Target, an RNase H type-1 domain-containing protein from Sphingomonadales: MVAALAQRSLRLSRLKVYFDGGLRPEGMETAVVIRGEAHVRRDLGPGTSMDAEWLALLHAVALTRAIGWDAVVLIGDSAAVVAQANGVVRARGGDARHHAAFVEATAGQGPRVRYVKRAQNLAGGALARLHER

Starting nanobody (VHH), numbered sequentially along the chain: QVQLQESGGGLVQPGGSLRLSCTASESIKSLYWVGWYRQISGKERELVARIYFPPDIIDYSDSVKGRFTITRDNTKNTVYLQMNSLKRGDTAVYYCNALKFTPVGLVDIWGQGTQVTVSS

Predicted structure:
Amino acid sequence: MVAALAQRSLRLSRLKVYFDGGLRPEGMETAVVIRGEAHVRRDLGPGTSMDAEWLALLHAVALTRAIGWDAVVLIGDSAAVVAQANGVVRARGGDARHHAAFVEATAGQGPRVRYVKRAQNLAGGALARLHER
Amino acid sequence: QVQLQESGGGLVQPGGSLRLSCTASESIKSLYWVGWYRQISGKERELVARIYFPPDIIDYSDSVKGRFTITRDNTKNTVYLQMNSLKRGDTAVYYCNALKFTPVGLVDIWGQGTQVTVSS
């Protein structure tokens, strides 16, 4: 009884993986937080803040492939990127190339992508801490 | 570890042409983008042209549209930048750049740079 209930609870839980993109004078940067560990890339060249957010999502897709995408949820604070990734809003212009890469990388069977407010995005905190020095 | 080797830079007169090459140490089909950036003396590095995979979507900076063409040859693992109608303002160090998604994260790769000088 207890083991069966614990097993059902574990099957309903997904690992929360946070992603955030940033744009600095030195270039774009991304952070992905998995199990409290920050995975950061910096100096990714020029682009827009939307480019950086998409790169962060794609970064999270890559990092979570080995975990299994049905066991994770990717969480970001760009309503536009989340809506485009979920097919709610059509990606246009430059964002279309990022969306195409997302579809190709996941073969249409990728992880859930969910929105949170900026204050609740752990990946945003990781990027902010890099620049407090 | 992916490495990039640039070639084809040099001295050319205004209105002339050059072709830059960037050869990767492994298949370019595995890369998210390959592109060219340049650094004009006294300025920050800026995008010139970038090709994404997939699909092959190409971004050009406004200053080079219609004059520069980026192409790739998968069999040679090489990306080319054909630079036509060169102007003195195109004088810069040109860098090849690639981005790769791996199971352990993003890998950002830069070449060493090749000098292009447009002077009469």

All structures and binding outcomes here were computed, and none was checked by experiment.

## Variant 1: Pro103→Ile

The likely effect of Pro103→Ile, in the binder's CDR3, was weaker binding. The proline had only grazed target Ala62 and Leu63, yet with isoleucine the nanobody could no longer be placed reliably. Such light contacts don't explain the loss, though proline's rigid ring may have helped shape the loop. The starting design remained the current lead.

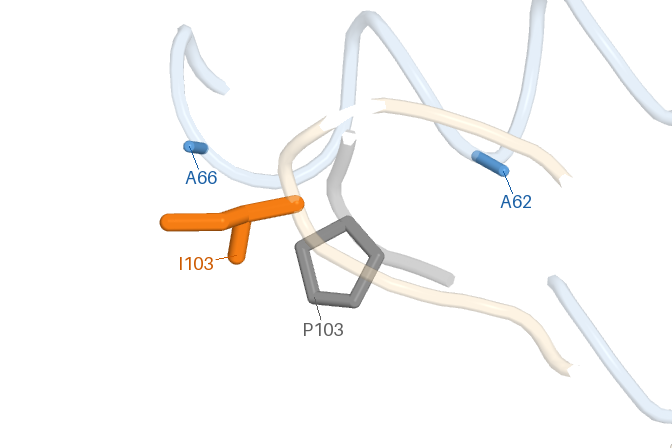
Pro103→Ile near target Ala62 and Ala66, with the old side chain in gray, the new one in orange and target residues in blue. Dashes in these pictures mark polar contacts in a single prediction; the description keeps to bonds found in a majority of the models.

## Variant 2: Asp108→Gly

The binder with Asp108→Gly in CDR3 was a stronger predicted hit than the current lead. Aspartate had brushed target Asp43 and Leu44, and glycine kept only a light touch on Leu44. The gains came elsewhere: binder Leu99 packed against target Leu55, while binder Trp110 settled on target Gly45 and hydrogen-bonded to the backbone of Asp43.

Removing a negative charge near the target's aspartate may have eased repulsion, or glycine's flexibility may have let the loop sit closer. The swap was carried forward.

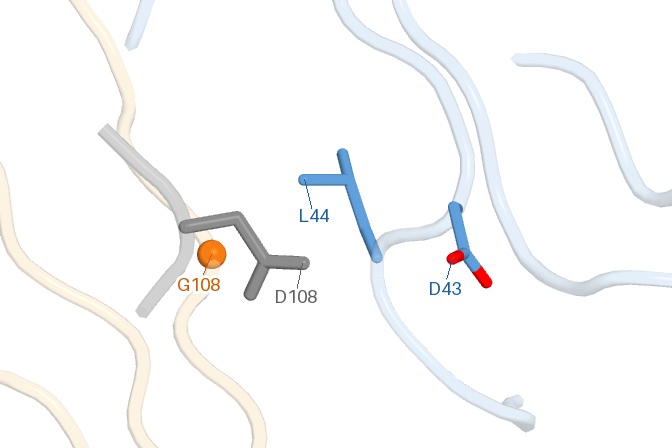
Asp108→Gly beside target Asp43 and Leu44.

## Variant 3: Ile58→Thr

The effect of Ile58→Thr on predicted binding was about neutral. Neither side chain made a lasting contact with the target from this CDR2 position, which probably explains why a smaller, more polar residue mattered so little. The current lead kept isoleucine.

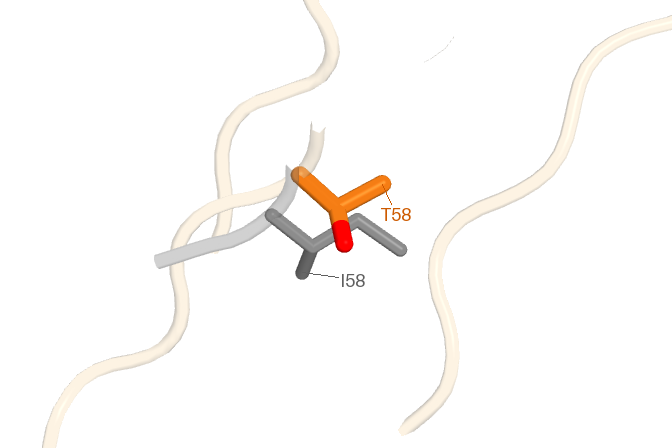
Ile58→Thr, with no target residue close enough to be drawn.

## Variant 4: Tyr32→Thr + Leu106→Ser

Tyr32→Thr + Leu106→Ser made modelled binding far weaker. In the current lead, CDR1 Tyr32 lay against target Leu55, His98 and Ala101 and hydrogen-bonded to His98. CDR3 Leu106 rested on target Leu44 and His59, with its backbone bonded to Arg41.

With small polar residues at both positions, no dependable binding arrangement emerged. Lost hydrophobic packing was a plausible cause, but the damage couldn't be divided between the swaps. Both were dropped.

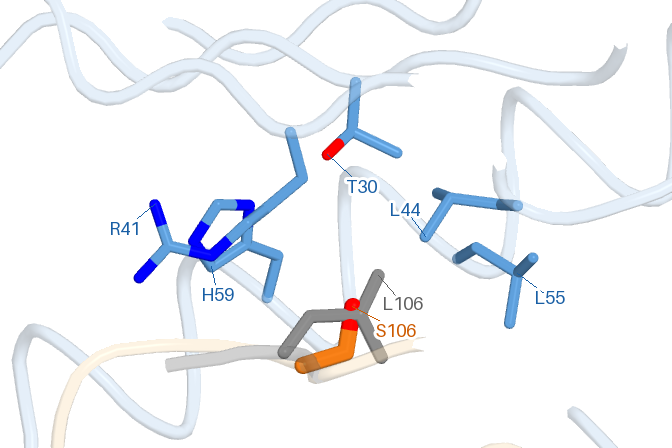
Leu106→Ser, with the variant laid onto the earlier design's pose, among target Thr30, Arg41, Leu44, Leu55 and His59.

## Variant 5: Tyr32→Arg

Next came Tyr32→Arg on its own, and predicted binding was greatly diminished by it. The tyrosine's fit against target Leu55, His98 and Ala101 gave way to an uncertain placement of the whole binder. Arginine is long and can donate hydrogen bonds, but its charged, flexible side chain was probably a poor substitute for a ring on this largely nonpolar patch. The current lead was unchanged.

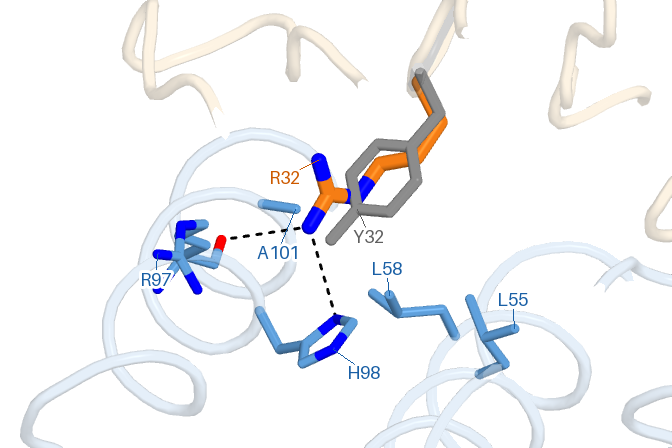
Tyr32→Arg with target Leu55, Leu58, Arg97, His98 and Ala101.

## Variant 6: Tyr32→Ala

With Tyr32→Ala included, the binder was expected to underperform the current lead by a wide margin. Again, no convincing complex formed. Alanine adds no charge and simply removes the ring and hydroxyl, so this suggested that tyrosine's packing, its bond to target His98, or both were doing real work. Tyrosine stayed.

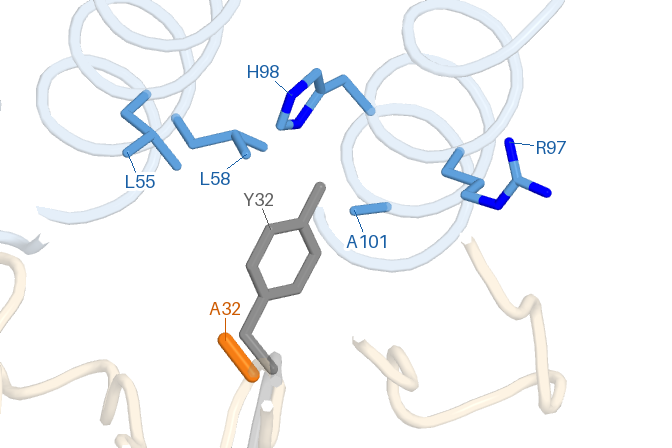
Tyr32→Ala facing target Leu55, Leu58, Arg97, His98 and Ala101.

## Variant 7: Tyr32→Lys

The predicted effect of Tyr32→Lys was much weaker binding. Lysine has a long hydrocarbon stem and a hydrogen-bonding tip, but it too left the nanobody without a trustworthy position on the target. Small and long replacements had now fared alike, pointing to a need for tyrosine's particular shape and chemistry beside target Leu55 and His98. The swap was discarded.

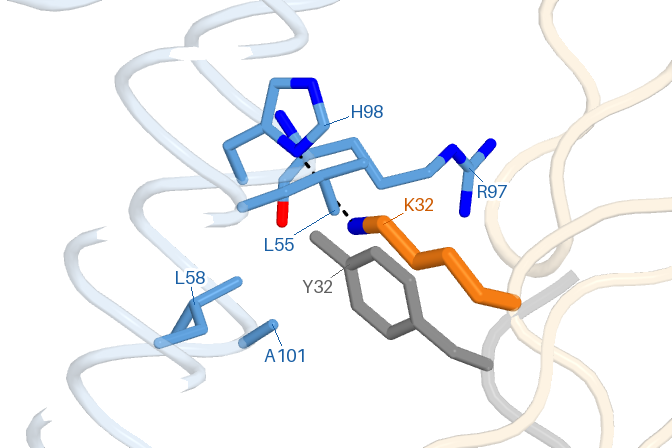
Tyr32→Lys alongside target Leu55, Leu58, Arg97, His98 and Ala101.

## Variant 8: Arg50→Lys

The binder carrying Arg50→Lys in CDR2 was a weaker computed hit than the current lead. Arginine had formed a salt bridge with target Asp51, whereas lysine only skimmed target Pro46. Keeping the positive charge was apparently not enough, perhaps because arginine reaches farther and offers a broader hydrogen-bonding group. Arg50 was retained.

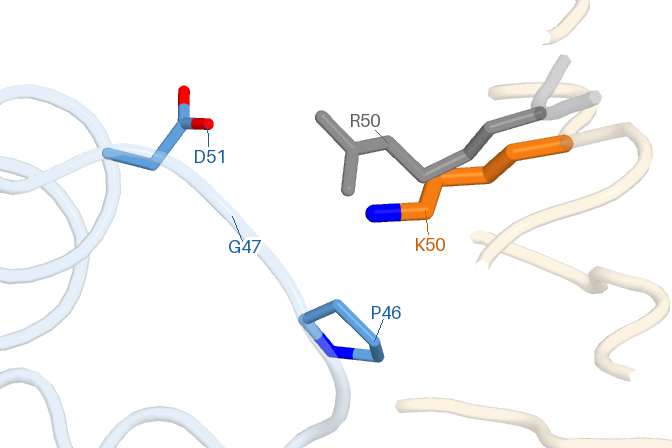
Arg50→Lys near target Pro46, Gly47 and Asp51.

## Variant 9: Phe101→Tyr

Phe101→Tyr in CDR3 made predicted binding far stronger. Phenylalanine had leaned on target Leu58. Tyrosine kept that contact, extended the packing to target Ala62 and Ala105, and hydrogen-bonded to the Leu58 backbone. Nearby, the backbone of binder Pro103 bonded to target Arg65, and binder Leu106 reached target Leu55.

The added hydroxyl may have anchored the ring against the target helix and helped seat the rest of the loop. This variant became the current lead.

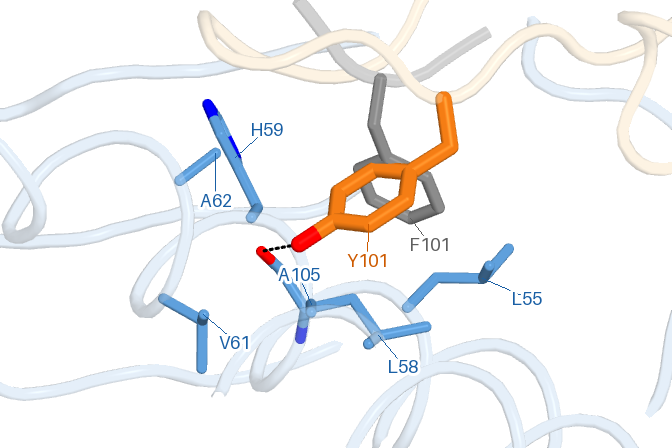
Phe101→Tyr among target Leu55, Leu58, His59, Val61, Ala62 and Ala105.

## Variant 10: Trp33→Leu

The effect of Trp33→Leu, in CDR1, on modelled binding was favorable. Tryptophan had packed against target Met28, while leucine made no consistent contact at all. Elsewhere, the backbone of binder Val104 gained a hydrogen bond to target His59, and binder Trp110 gained packing and a further bond with target Asp43. The contacts of binder Leu99 with target Leu55 and binder Pro103 with target Arg65 were lost.

That mixed exchange doesn't clearly explain the improvement, although shedding a bulky ring may have let the interface resettle. Leu33 was carried forward.

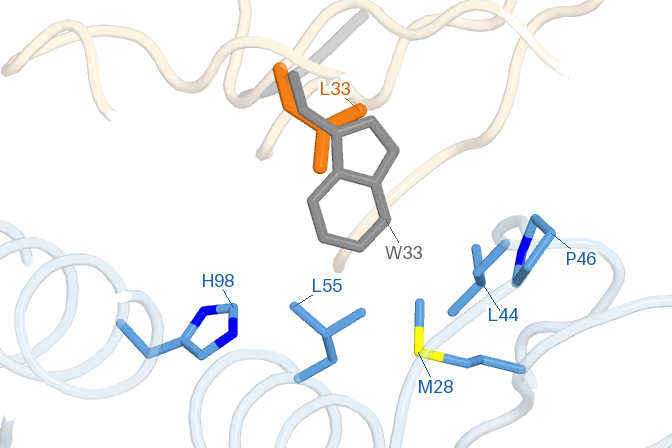
Trp33→Leu with target Met28, Leu44, Pro46, Leu55 and His98.

## Variant 11: Ile57→Ala + Ile58→Thr

Here the CDR2 pair Ile57→Ala + Ile58→Thr was examined, and computed binding was sharply diminished. Binder Ile57 had rested against target Arg97, while binder Ile58 had no regular partner. The double variant had no reliable docked position.

Threonine alone had been neutral in an earlier lead, but that didn't establish alanine as the cause. Trimming neighboring hydrophobic residues together might have unsettled CDR2 in a way neither would alone. The pair was rejected.

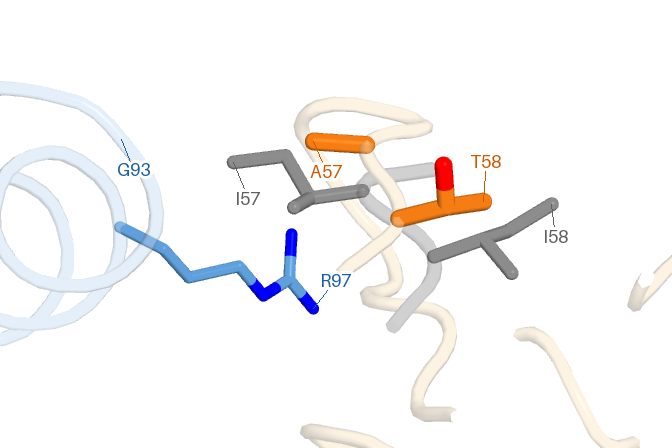
Ile57→Ala + Ile58→Thr near target Gly93 and Arg97.

## Variant 12: Leu106→Ile

With Leu106→Ile in CDR3, the binder was predicted to track the current lead closely. Leucine had contacted target Leu44 and Leu55, and isoleucine kept only Leu55. Binder Tyr101 gained a hydrogen bond to the backbone of target Ala62, while binder Trp110 gave up its recently gained contacts with target Asp43. A similarly sized hydrophobic residue seemed acceptable, with gains and losses roughly cancelling. Leucine stayed.

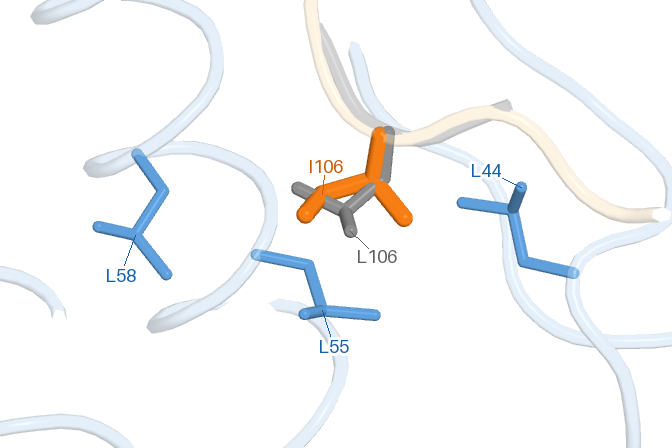
Leu106→Ile beside target Leu44, Leu55 and Leu58.

## Variant 13: Ile57→Ala + Tyr101→Phe

The expected effect of Ile57→Ala + Tyr101→Phe was stronger binding. Alanine still packed against target Arg97. The restored phenylalanine lost the hydrogen bond to target Leu58 and the contact with Ala105, but lay against Leu58, His59 and Ala62.

Binder Asp59 gained a salt bridge with target Arg97, which lost its packing with binder Tyr32 and its bonds to the backbones of binder Phe53 and Pro54. Binder Leu99 returned to target Leu55, and the backbone of binder Leu106 bonded to target His59.

The smaller alanine may have let Arg97 turn toward the aspartate, but neither swap was tested alone in this background. Tyrosine had earlier beaten phenylalanine, and alanine had fared badly alongside Thr58, so context seemed to matter. Both swaps entered the current lead.

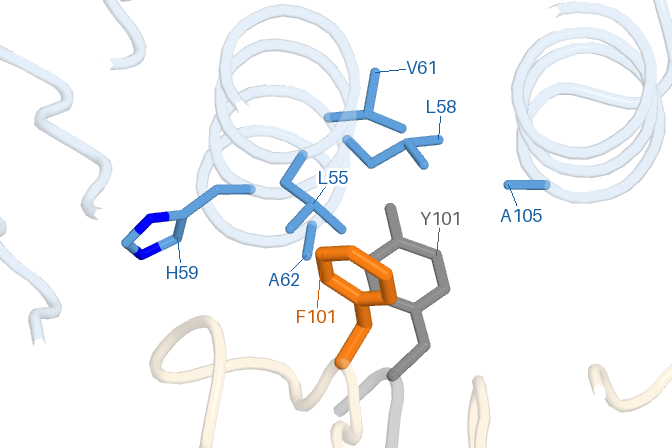
Tyr101→Phe among target Leu55, Leu58, His59, Val61, Ala62 and Ala105.

## Variant 14: Pro103→Leu + Leu106→Gln

The binder with Pro103→Leu + Leu106→Gln was a far weaker predicted hit than the current lead. Position 103 still only brushed target Ala62 and Leu63. Binder Leu106 had packed against target Arg41, Leu44 and His59, its backbone bonding to Arg41 and His59. Glutamine kept only Leu44, bonding instead to target Thr30 and the Leu55 backbone.

Binder Pro54, Val104 and Trp110 gained contacts, but the Asp59 salt bridge disappeared, as did the packing of binder Tyr32 on target Leu58 and binder Phe101 on target His59. The new hydrogen bonds apparently couldn't replace the old fit, though losing proline may also have hurt. Neither swap was kept.

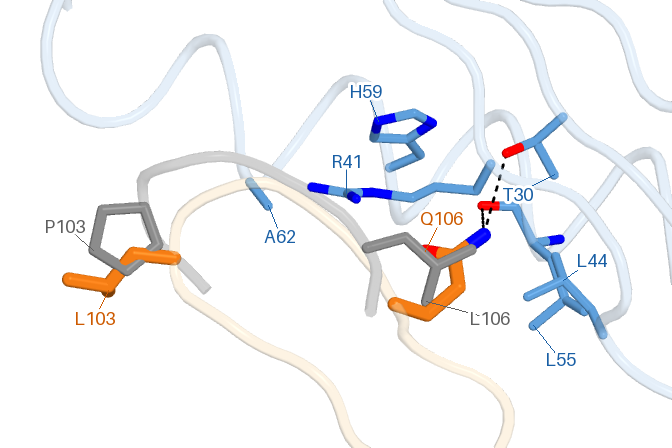
Pro103→Leu + Leu106→Gln with target Thr30, Arg41, Leu44, Leu55, His59 and Ala62.

## Variant 15: Tyr52→Met + Leu106→Thr

The effect of Tyr52→Met + Leu106→Thr on predicted binding was severely detrimental. CDR2 Tyr52 had lain against target Arg97, and binder Leu106 against target Arg41, Leu44 and His59. After the swaps, the complex couldn't be modelled with confidence. Losing a flat ring beside arginine, putting a shorter polar residue at 106, or both could have been responsible. The current lead stood.

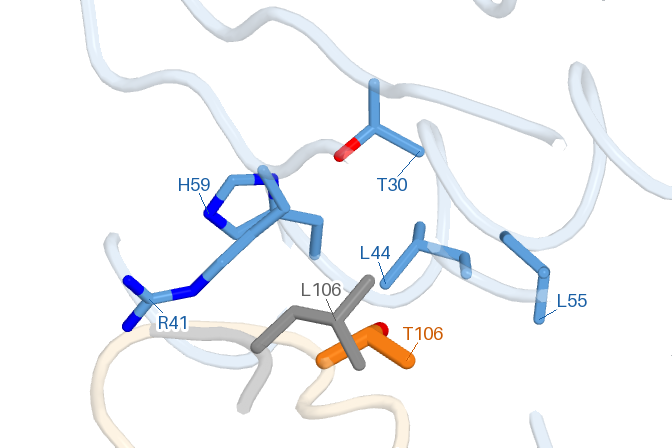
Leu106→Thr near target Thr30, Arg41, Leu44, Leu55 and His59.

## What this target wants

The best design overall was variant 13, which differed from the start by Trp33→Leu + Ile57→Ala + Asp108→Gly. It had a confidently modelled interface and far better predicted binding than the starting nanobody.

Its sequence: QVQLQESGGGLVQPGGSLRLSCTASESIKSLYLVGWYRQISGKERELVARIYFPPDAIDYSDSVKGRFTITRDNTKNTVYLQMNSLKRGDTAVYYCNALKFTPVGLVGIWGQGTQVTVSS

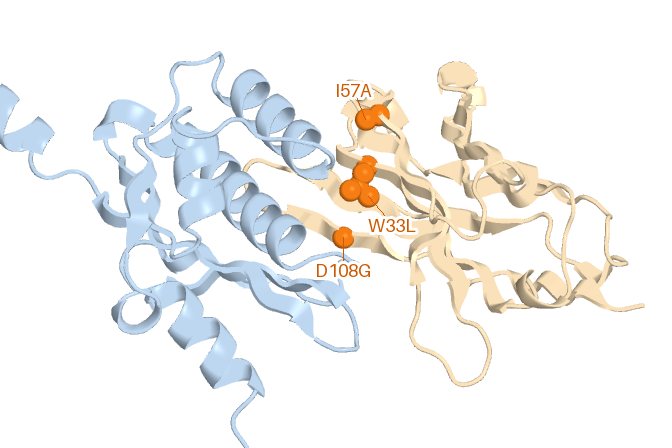
The whole final complex, with the target in pale blue, the binder in pale orange and side chains that differ from the start as orange spheres.

The predictions favored aromatic and aliphatic side chains against the target's helices. Binder Tyr32, covering target Leu55, Leu58, His98 and Ala101, was the clearest requirement. Position 101 did well with an aromatic ring on target Leu58, with tyrosine and phenylalanine each appearing in an improved design. Position 106 suited leucine or isoleucine.

Around that core, they favored binder Arg50 near target Pro46 and Asp51, and proline at 103. The best model also surrounded target Arg97 with binder Tyr52, Ala57 and Asp59, and engaged target Asp43 with framework Arg45 and Trp110, although those contributions were never isolated. Glycine was preferred to aspartate at 108, and leucine to tryptophan at 33.

The predictions argued against small or positively charged residues at 32, lysine at 50, and trimming 57 and 58 together. Polar residues at 106 also looked risky, though each was tried only alongside another swap.